Substitutions in an antibody Fv directed at a DUF4926 protein

The target is a DUF4926 domain-containing protein from Pseudomonadota, with the sequence: MALKFVVCVQKEGLGDFDGDDLTIGRLYEIVEEDAGHGMARVIDDSGEDFLYPTTCFEAVSVSEPTAHRLHEMLALAA

The starting Fv, numbered sequentially along its heavy and light chains, is: VH: QVQLVQSGAEVKKPGASVKVSCKAFGYNFLKYLTHWVRQAPGQGLEWVGWIDPAYGLTNYAQKFQGRVTMTRDTSISTAYMELSRLRSDDTAVYYCARLFDEKEKNSIWGQGTMVTVSS VL: DIQMTQSPSSVSASVGDRVTIACRASESVDSFLNWYQQRPGKAPQLLIYAASNLQSGVPSRFSGSGSGTDFTLTINSLQPEDFATYYCQQDYYTETTFGGGTKLEIK

Co-folded model of the target and the binder:
């Protein structure tokens, strides 16, 4: 399973959003690109995975070595 | 163990409202959509809507738009569905469910709540 | 709104028969198509997910196929415990949709 990442580009359309767990401009690891219902499963700022509308994100292409480095860096930051 | 437990049966008159609760056990309620699906006696499954409990984001079937409200109380891992201006054809068993989820590769359904609307 | 059309609405068959149930979506749902089994008086249970994957514990006589708009559920050697109603369900779009159901009666 290839590691994949997205950047949060907007938070419009979230319900009772408080803004603490998703930051515009920040990189996130994606668990499921297409979780159905127009949703993606993303490891957010809490370090846990949650469902978010796919419209919040843009995909980011990184090399395989960079993907593994980012995975480790984000896990340590959590 | 993972389960969804719903409130008890309701008998209502036309024009009233009903609020059904659905409490999640054994999994993180915030990580998954909670769906509401109803089934009239002898009929098929009919989707009512879903709620994303982390953000309170909802989506309702067009048929129920304007009559249904889905909410949640995250502190007790409980989802609610309220249906207003009831009529006799709203008589059904109402299920809450975590439908198919790719992460878990399963589905979880509540036991169902019979709502009877009669004059 | 996306519509899910199941056929047939009911079928009567003998133990050991092969039964095929069709589900057609009004628009493509890719492979985001699930099948549920509902026994009388019980909540539905997931049978097949993502068009063709068997839920854990589901007998291998069940299979699913299709993508896009046309899907099938097949039972290859009907058993008495397969008496139930079967529903397809799409989870590709923001809303979800169940098919009308297929009641399977075993003679």
């Amino acid at each position: 399973m290839a590691l994949k990442f997205v950047v949060c580009v907007q938070k419009e359309g979230l319900g009772d959003f408080d803004g603490d767990d998703l930051t515009i401009g920040r990189l996130y690891e994606i668990v499921e690109e297409d979780a159905g219902h127009g949703m993606a499963r993303v490891i957010d700022d809490s370090g846990e995975d949650f469902l978010y509308p796919t419209t919040c994100f843009e995909a980011v292409s990184v090399s395989e070595p960079t993907a593994h480095r980012l995975h480790e860096m984000l896990a340590l930051a959590a | 163990q993972v389960q969804l437990v719903q409130s008890g049966a309701e008998v209502k008159k036309p024009g009233a409202s009903v609020k059904v609760s659905c409490k999640a056990f054994g999994y993180n309620f915030l990580k998954y959509l909670t769906h509401w699906v109803r089934q009239a006696p002898g009929q098929g499954l009919e989707w009512v809507g879903w709620i994303d409990p982390a953000y309170g984001l909802t989506n309702y079937a067009q048929k129920f738009q304007g009559r249904v409200t889905m909410t949640r109380d995250t502190s007790i891992s409980t989802a609610y569905m309220e249906l207003s201006r009831l009529r006799s054809d709203d008589t059904a068993v109402y299920y809450c469910a975590r439908l198919f989820d790719e992460k878990e590769k399963n589905s979880i359904w509540g036991q169902g709540t019979m709502v009877t609307v009669s004059s | 709104d996306i519509q899910m059309t199941q056929s047939p609405s009911s079928v009567s068959a003998s133990v050991g028969d092969r039964v095929t149930i069709a589900c057609r979506a009004s628009e493509s749902v890719d492979s985001f198509l699930n099948w549920y089994q509902q026994r009388p008086g019980k909540a539905p249970q997931l049978l097949i997910y993502a068009a063709s994957n068997l839920q854990s514990g589901v007998p291998s006589r069940f299979s699913g196929s299709g993508s896009g708009t046309d899907f099938t559920l097949t039972i290859n050697s009907l058993q008495p415990e397969d008496f139930a109603t079967y529903y397809c369900q799409q989870d590709y779009y923001t809303e979800t949709t169940f098919g009308g159901g297929t009641k399977l009666e075993i003679k």

Nothing here has been measured, and every structure and effect on binding is a prediction.

The first design carries heavy Y55I in CDR-H2, and against the starting Fv its predicted binding is stronger. The tyrosine rests on target L14, F17 and Y52 and hydrogen bonds to Y52. Isoleucine gives up that bond but keeps these neighbours, while its backbone hydrogen bond moves from target D16 to F17. Heavy D52 also meets target M39. This largely nonpolar patch seems to value a compact hydrophobic fit above the side-chain bond. The variant becomes the working design.

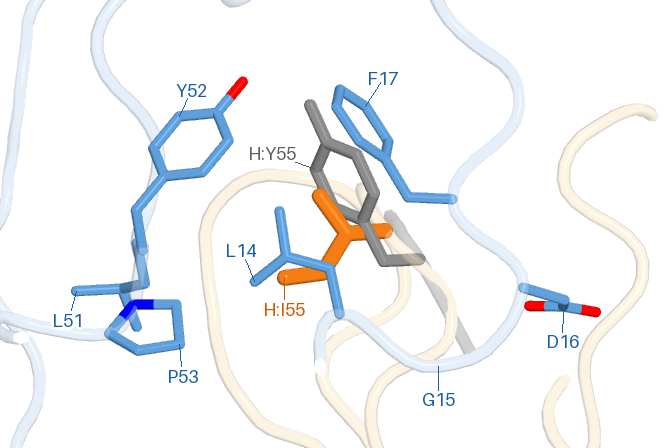
Heavy Y55I near target L14, F17 and Y52, with the old side chain gray, the new one orange and target residues blue. Only one of the repeated predictions is pictured each time, with dashes for its possible hydrogen bonds; the description keeps to bonds found in a majority of the models.

According to the prediction, a design with heavy I55N and light T94V binds far worse than the working design. Asparagine loses contact with target Y52, heavy H35 and W50 leave target H37, and heavy L30 leaves target F50. Light V94 retains the threonine's backbone bond to target H37. A polar amide probably suits the hydrophobic patch poorly, although the valine may share the cost. Neither is kept.

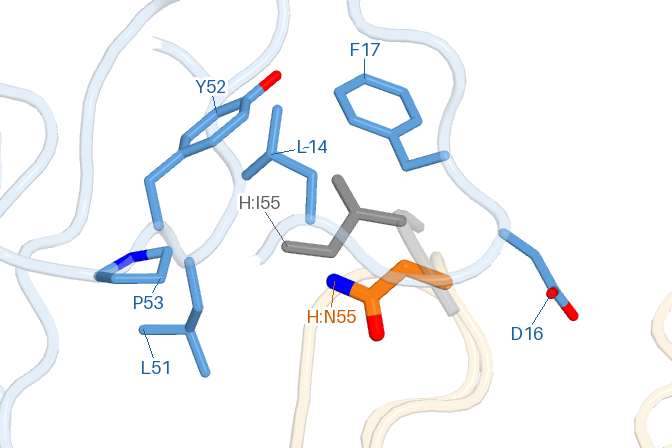
Heavy I55N beside target L14, D16, F17 and Y52.

For heavy L30D with light Y92F, no appreciable effect on affinity is expected. Aspartate touches target F50 as leucine does, and light position 92 holds target H37 through its backbone, which needs no tyrosine hydroxyl. The working design stands.

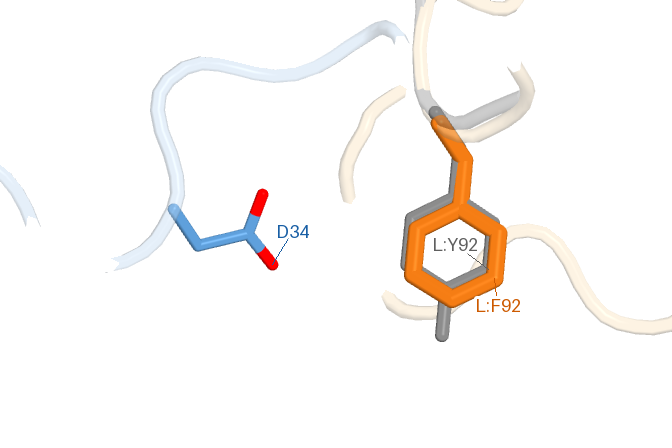
Light Y92F with target D34.

Swapping in heavy E102R, in CDR-H3, is predicted to leave an about equally good binder. Both side chains lie against target E32, and arginine also reaches target A35. A positive charge beside an acid looks attractive, but no salt bridge appears, and the glutamate stays.

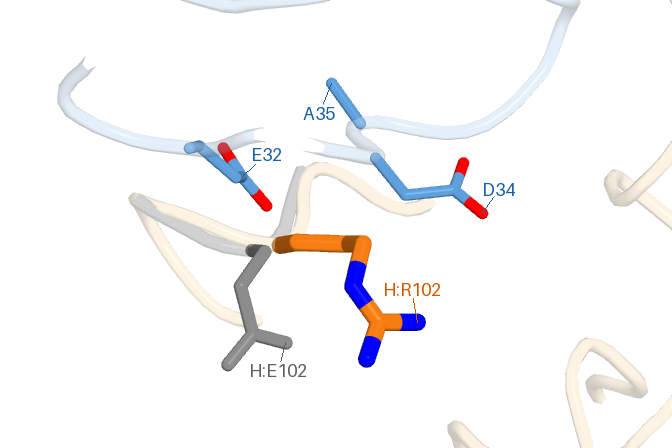
Heavy E102R near target E32, D34 and A35.

Heavy F100Y together with light Y92K strengthens modelled binding. Neither ring at heavy position 100 makes lasting contact with the target, light K92 preserves the backbone bond with target H37, and light T94 loses its own bond to that histidine. These contacts do not explain the gain, though lysine may complement the acidic target surface. Both substitutions enter the working design.

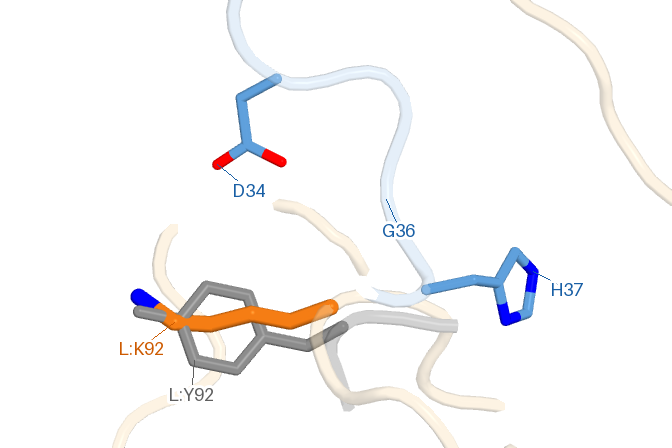
Light Y92K beside target D34, G36 and H37.

With heavy D101Y, light F32R and light T96R, computed binding is far weaker than that of the working design. The variant cannot be placed reliably, so its contacts are unknown. Beforehand, heavy D101 forms a salt bridge with target R41, light F32 covers target D34 and G36, and light T96 grazes target H37. Losing the bridge or crowding the histidine could each do harm, and all three substitutions are dropped.

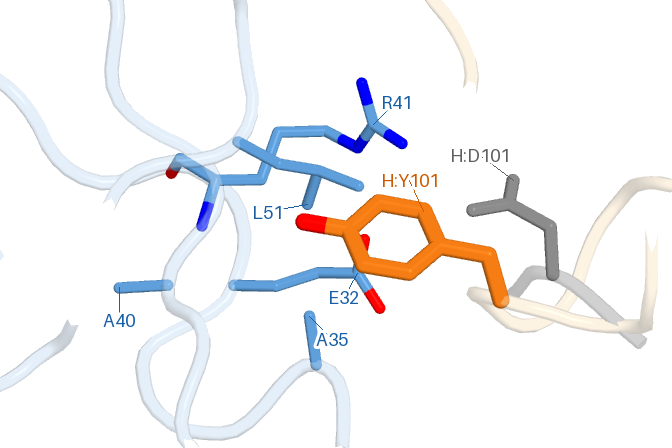
Heavy D101Y, laid onto the earlier design's pose, near target E32 and R41.

By the prediction, the variant with heavy D52N and light T94L binds much like the working design. Both original residues only brush the target. The asparagine now hydrogen bonds to the backbone of target L51, and the leucine's backbone bonds to target H37, while heavy L57 loses target P53. The new bonds bring no net advantage, and the pair is set aside.

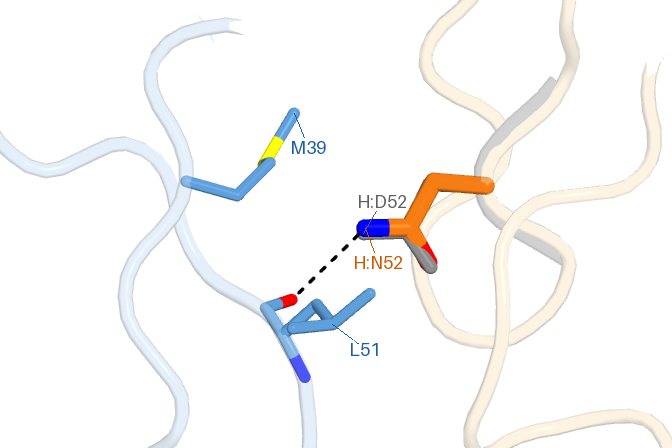
Heavy D52N with target M39 and L51.

The expected effect of heavy K31R, heavy E102N and light K92V on affinity is severely detrimental. No trustworthy complex emerges. In the working design, heavy K31 forms salt bridges with target E48 and D49, lies on F50 and bonds through its backbone to R41. Heavy E102 touches target E32, and light K92 bonds to target H37. Arginine may fit the lysine's network badly despite sharing its charge, but its part cannot be separated from the others. None is retained.

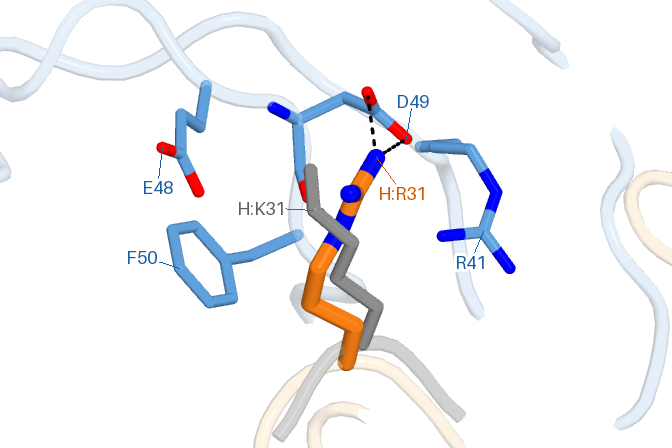
Heavy K31R among target R41, E48, D49 and F50.

Introducing light T94L alone is predicted to make the Fv a weaker binder. Threonine skims target H37 and G38, whereas leucine gains a backbone bond to H37, so the contacts do not account for the loss. Since the same substitution is roughly neutral alongside heavy D52N, that asparagine appears to compensate for it. Threonine stays.

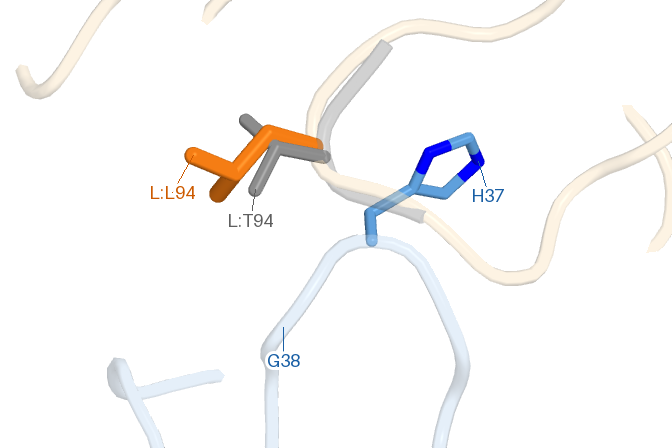
Light T94L next to target H37 and G38.

Heavy I55Y combined with light D30E weakens predicted binding. The restored tyrosine regains its hydrogen bond to target Y52, but trades the backbone bond with target F17 for one with G15. Light D30 has no stable contact, while the longer glutamate brings its negative charge close to target D34, which also gains a salt bridge with light K92. The result agrees with the earlier preference for isoleucine, and repulsion may add to the cost. Both are discarded.

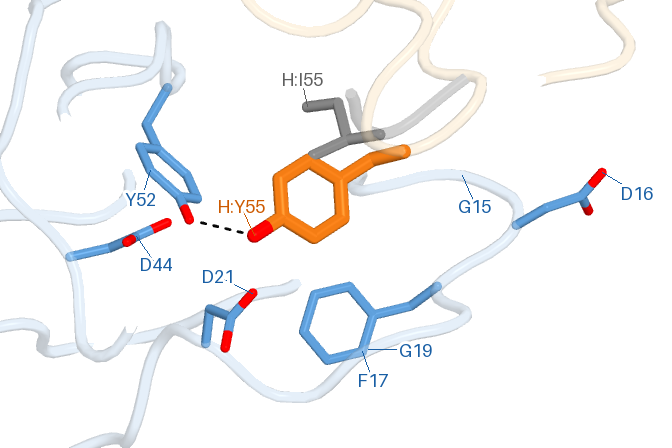
Heavy I55Y near target G15, D16, F17 and Y52.

Set against the working design, one bearing heavy L33Y, heavy L57D and light F32Y is computed to bind far more weakly. The Fv adopts a different pose. Heavy position 33 no longer rests on target H37 and L51, heavy position 57 leaves target P53 for a glancing contact with H37, and light position 32 abandons target D34 and G36. Added bulk or polarity at these nonpolar contacts plausibly dislodges the binder, and none of the changes is adopted.

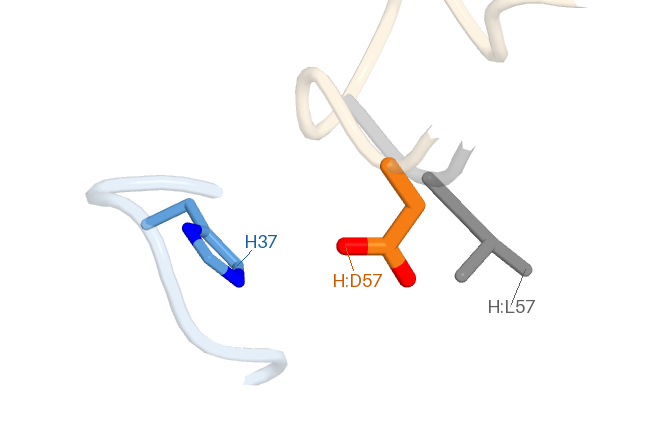
Heavy L57D and target H37, with the old binder laid onto the new pose.

The prediction has a design with heavy D52S, heavy L57T and light F32S binding far worse than the working design. Heavy position 52 remains marginal, and the threonine exchanges contact with target P53 for a hydrogen bond to the backbone of G15. Light S32 scarcely reaches target D34, and light K92 loses its bond with target H37. Small polar residues apparently fail to replace the surface that the larger side chains cover, and the working design is unchanged.

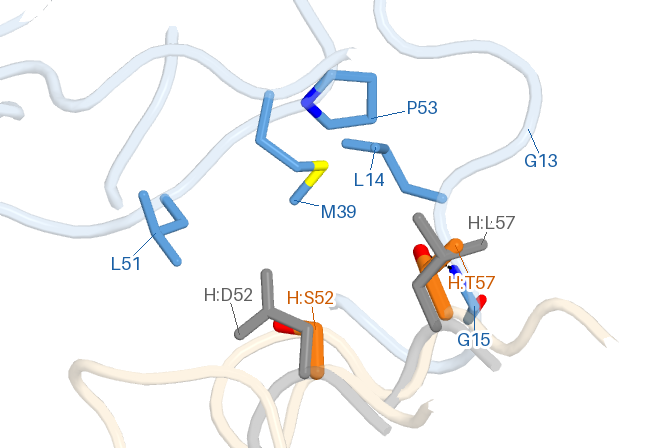
Heavy L57T and D52S near target G15, M39, L51 and P53.

For heavy W50R alone, the expected effect on affinity is strongly detrimental. Tryptophan lies against target H37, whereas the arginine variant has no dependable placement. A flexible, charged side chain is probably a poor substitute for a broad aromatic face beside the histidine. Tryptophan is retained.

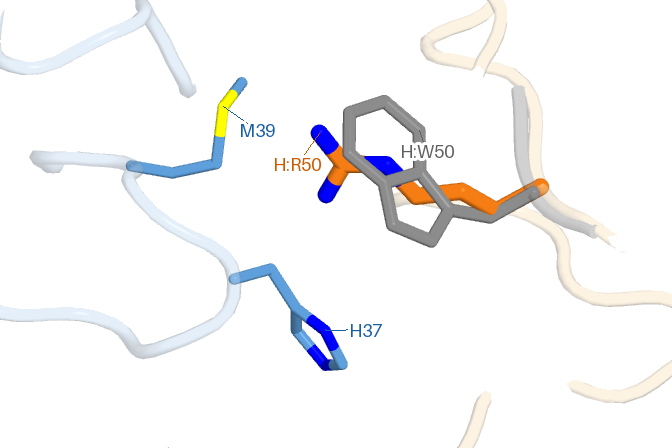
Heavy W50R, laid onto the earlier design's pose, with target H37 and M39.

Swapping in heavy L99E, light F32K and light D91T is predicted to give a stronger binder. Heavy L99 has no persistent contact, but glutamate touches target H37 and hydrogen bonds to it. Light K32 keeps the phenylalanine's contacts with target D34 and G36 and adds a bond to the D34 backbone, while light T91 holds target H37 as aspartate does. The new polar contacts may outweigh losses in CDR-H3, including the salt bridge from heavy D101 to target R41, although no single substitution can be credited. All three join the working design.

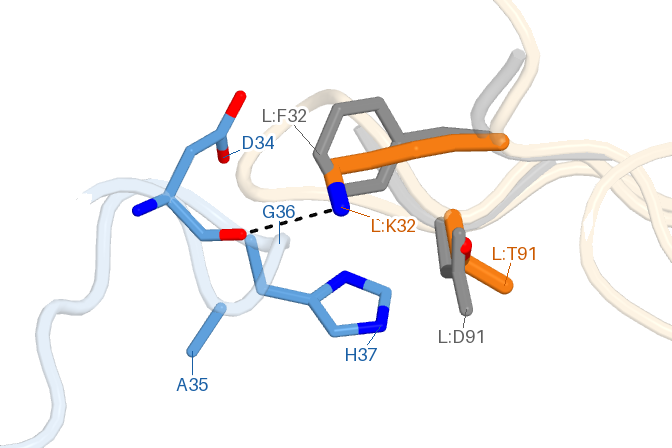
Light F32K and D91T along target D34, A35, G36 and H37.

Heavy G56R leaves modelled binding essentially unchanged. Glycine hardly meets target G15 and D16, whereas arginine settles against D16. However, the framework residue heavy R72 loses its salbridge to that aspartate, and heavy I55 loses its backbone bond with target F17. Gains and losses seem to cancel, and glycine stays.

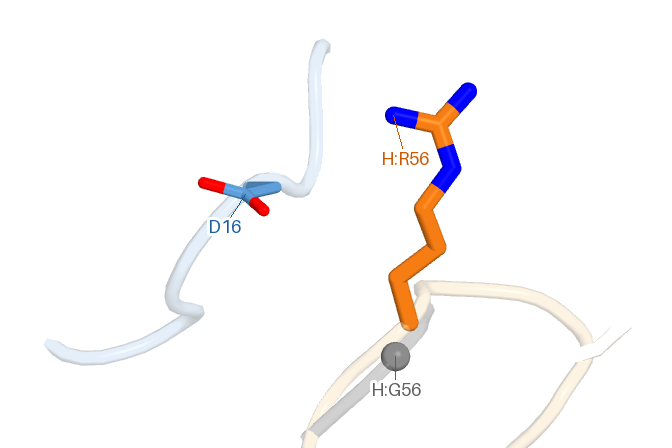
Heavy G56R beside target D16.

Heavy I55A with light Y93F gives weaker predicted binding than the working design. Alanine keeps the backbone bonds with target D16 and F17 but loses the packing against F17 and Y52. Heavy L30 and A54 also leave target F50, and heavy W50 leaves target H37. Light F93 preserves the tyrosine's backbone bond to target H37, so the shortened heavy side chain is the likelier cause. Neither is kept.

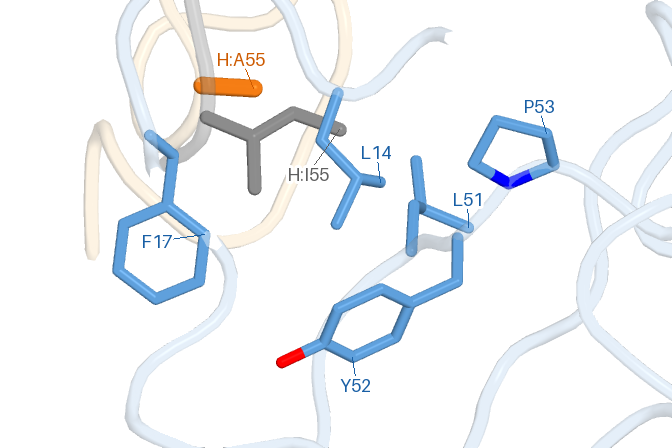
Heavy I55A near target L14, F17 and Y52.

The best design overall carries heavy Y55I, L99E and F100Y with light F32K, D91T and Y92K. It is predicted to bind far better than the starting Fv, through a confidently modelled interface, and its sequence is: VH: QVQLVQSGAEVKKPGASVKVSCKAFGYNFLKYLTHWVRQAPGQGLEWVGWIDPAIGLTNYAQKFQGRVTMTRDTSISTAYMELSRLRSDDTAVYYCAREYDEKEKNSIWGQGTMVTVSS VL: DIQMTQSPSSVSASVGDRVTIACRASESVDSKLNWYQQRPGKAPQLLIYAASNLQSGVPSRFSGSGSGTDFTLTINSLQPEDFATYYCQQTKYTETTFGGGTKLEIK

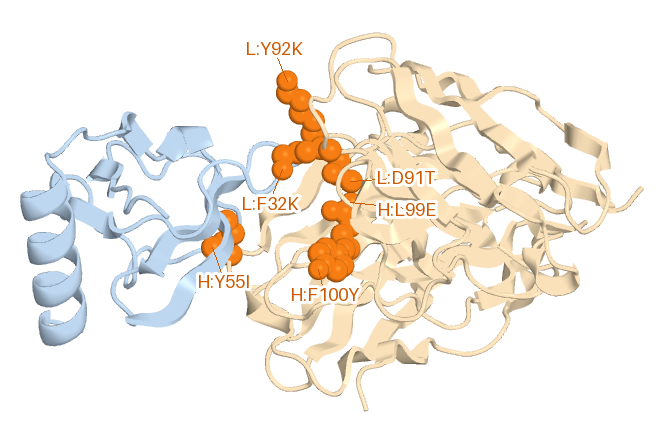
The final complex, with the target pale blue, the binder pale orange and the side chains that differ from the start as orange spheres.

The predictions favor a binder that surrounds target H37. Heavy L33, H35 and W50 lie against it, heavy E99 offers a hydrogen bond, and the backbone of light residues 91 to 94 supplies further bonds. The aromatic side chain at heavy position 50 appears especially important. Near target D34, the favored design has lysines at light positions 32 and 92, although each arrives in company with other substitutions. Elsewhere, the predictions favor a branched hydrophobic residue at heavy position 55 against target F17 and Y52, and they support keeping heavy K31 beside target E48 and D49 and heavy L57 on target P53.

They argue directly against arginine at heavy position 50 and against leucine on its own at light position 94. Less directly, they disfavor a very small or polar residue at heavy position 55, and trading the packing at heavy position 57 and light position 32 for short polar side chains. On this target, added hydrogen bonds seem to help predicted binding only when the surrounding packing is largely preserved.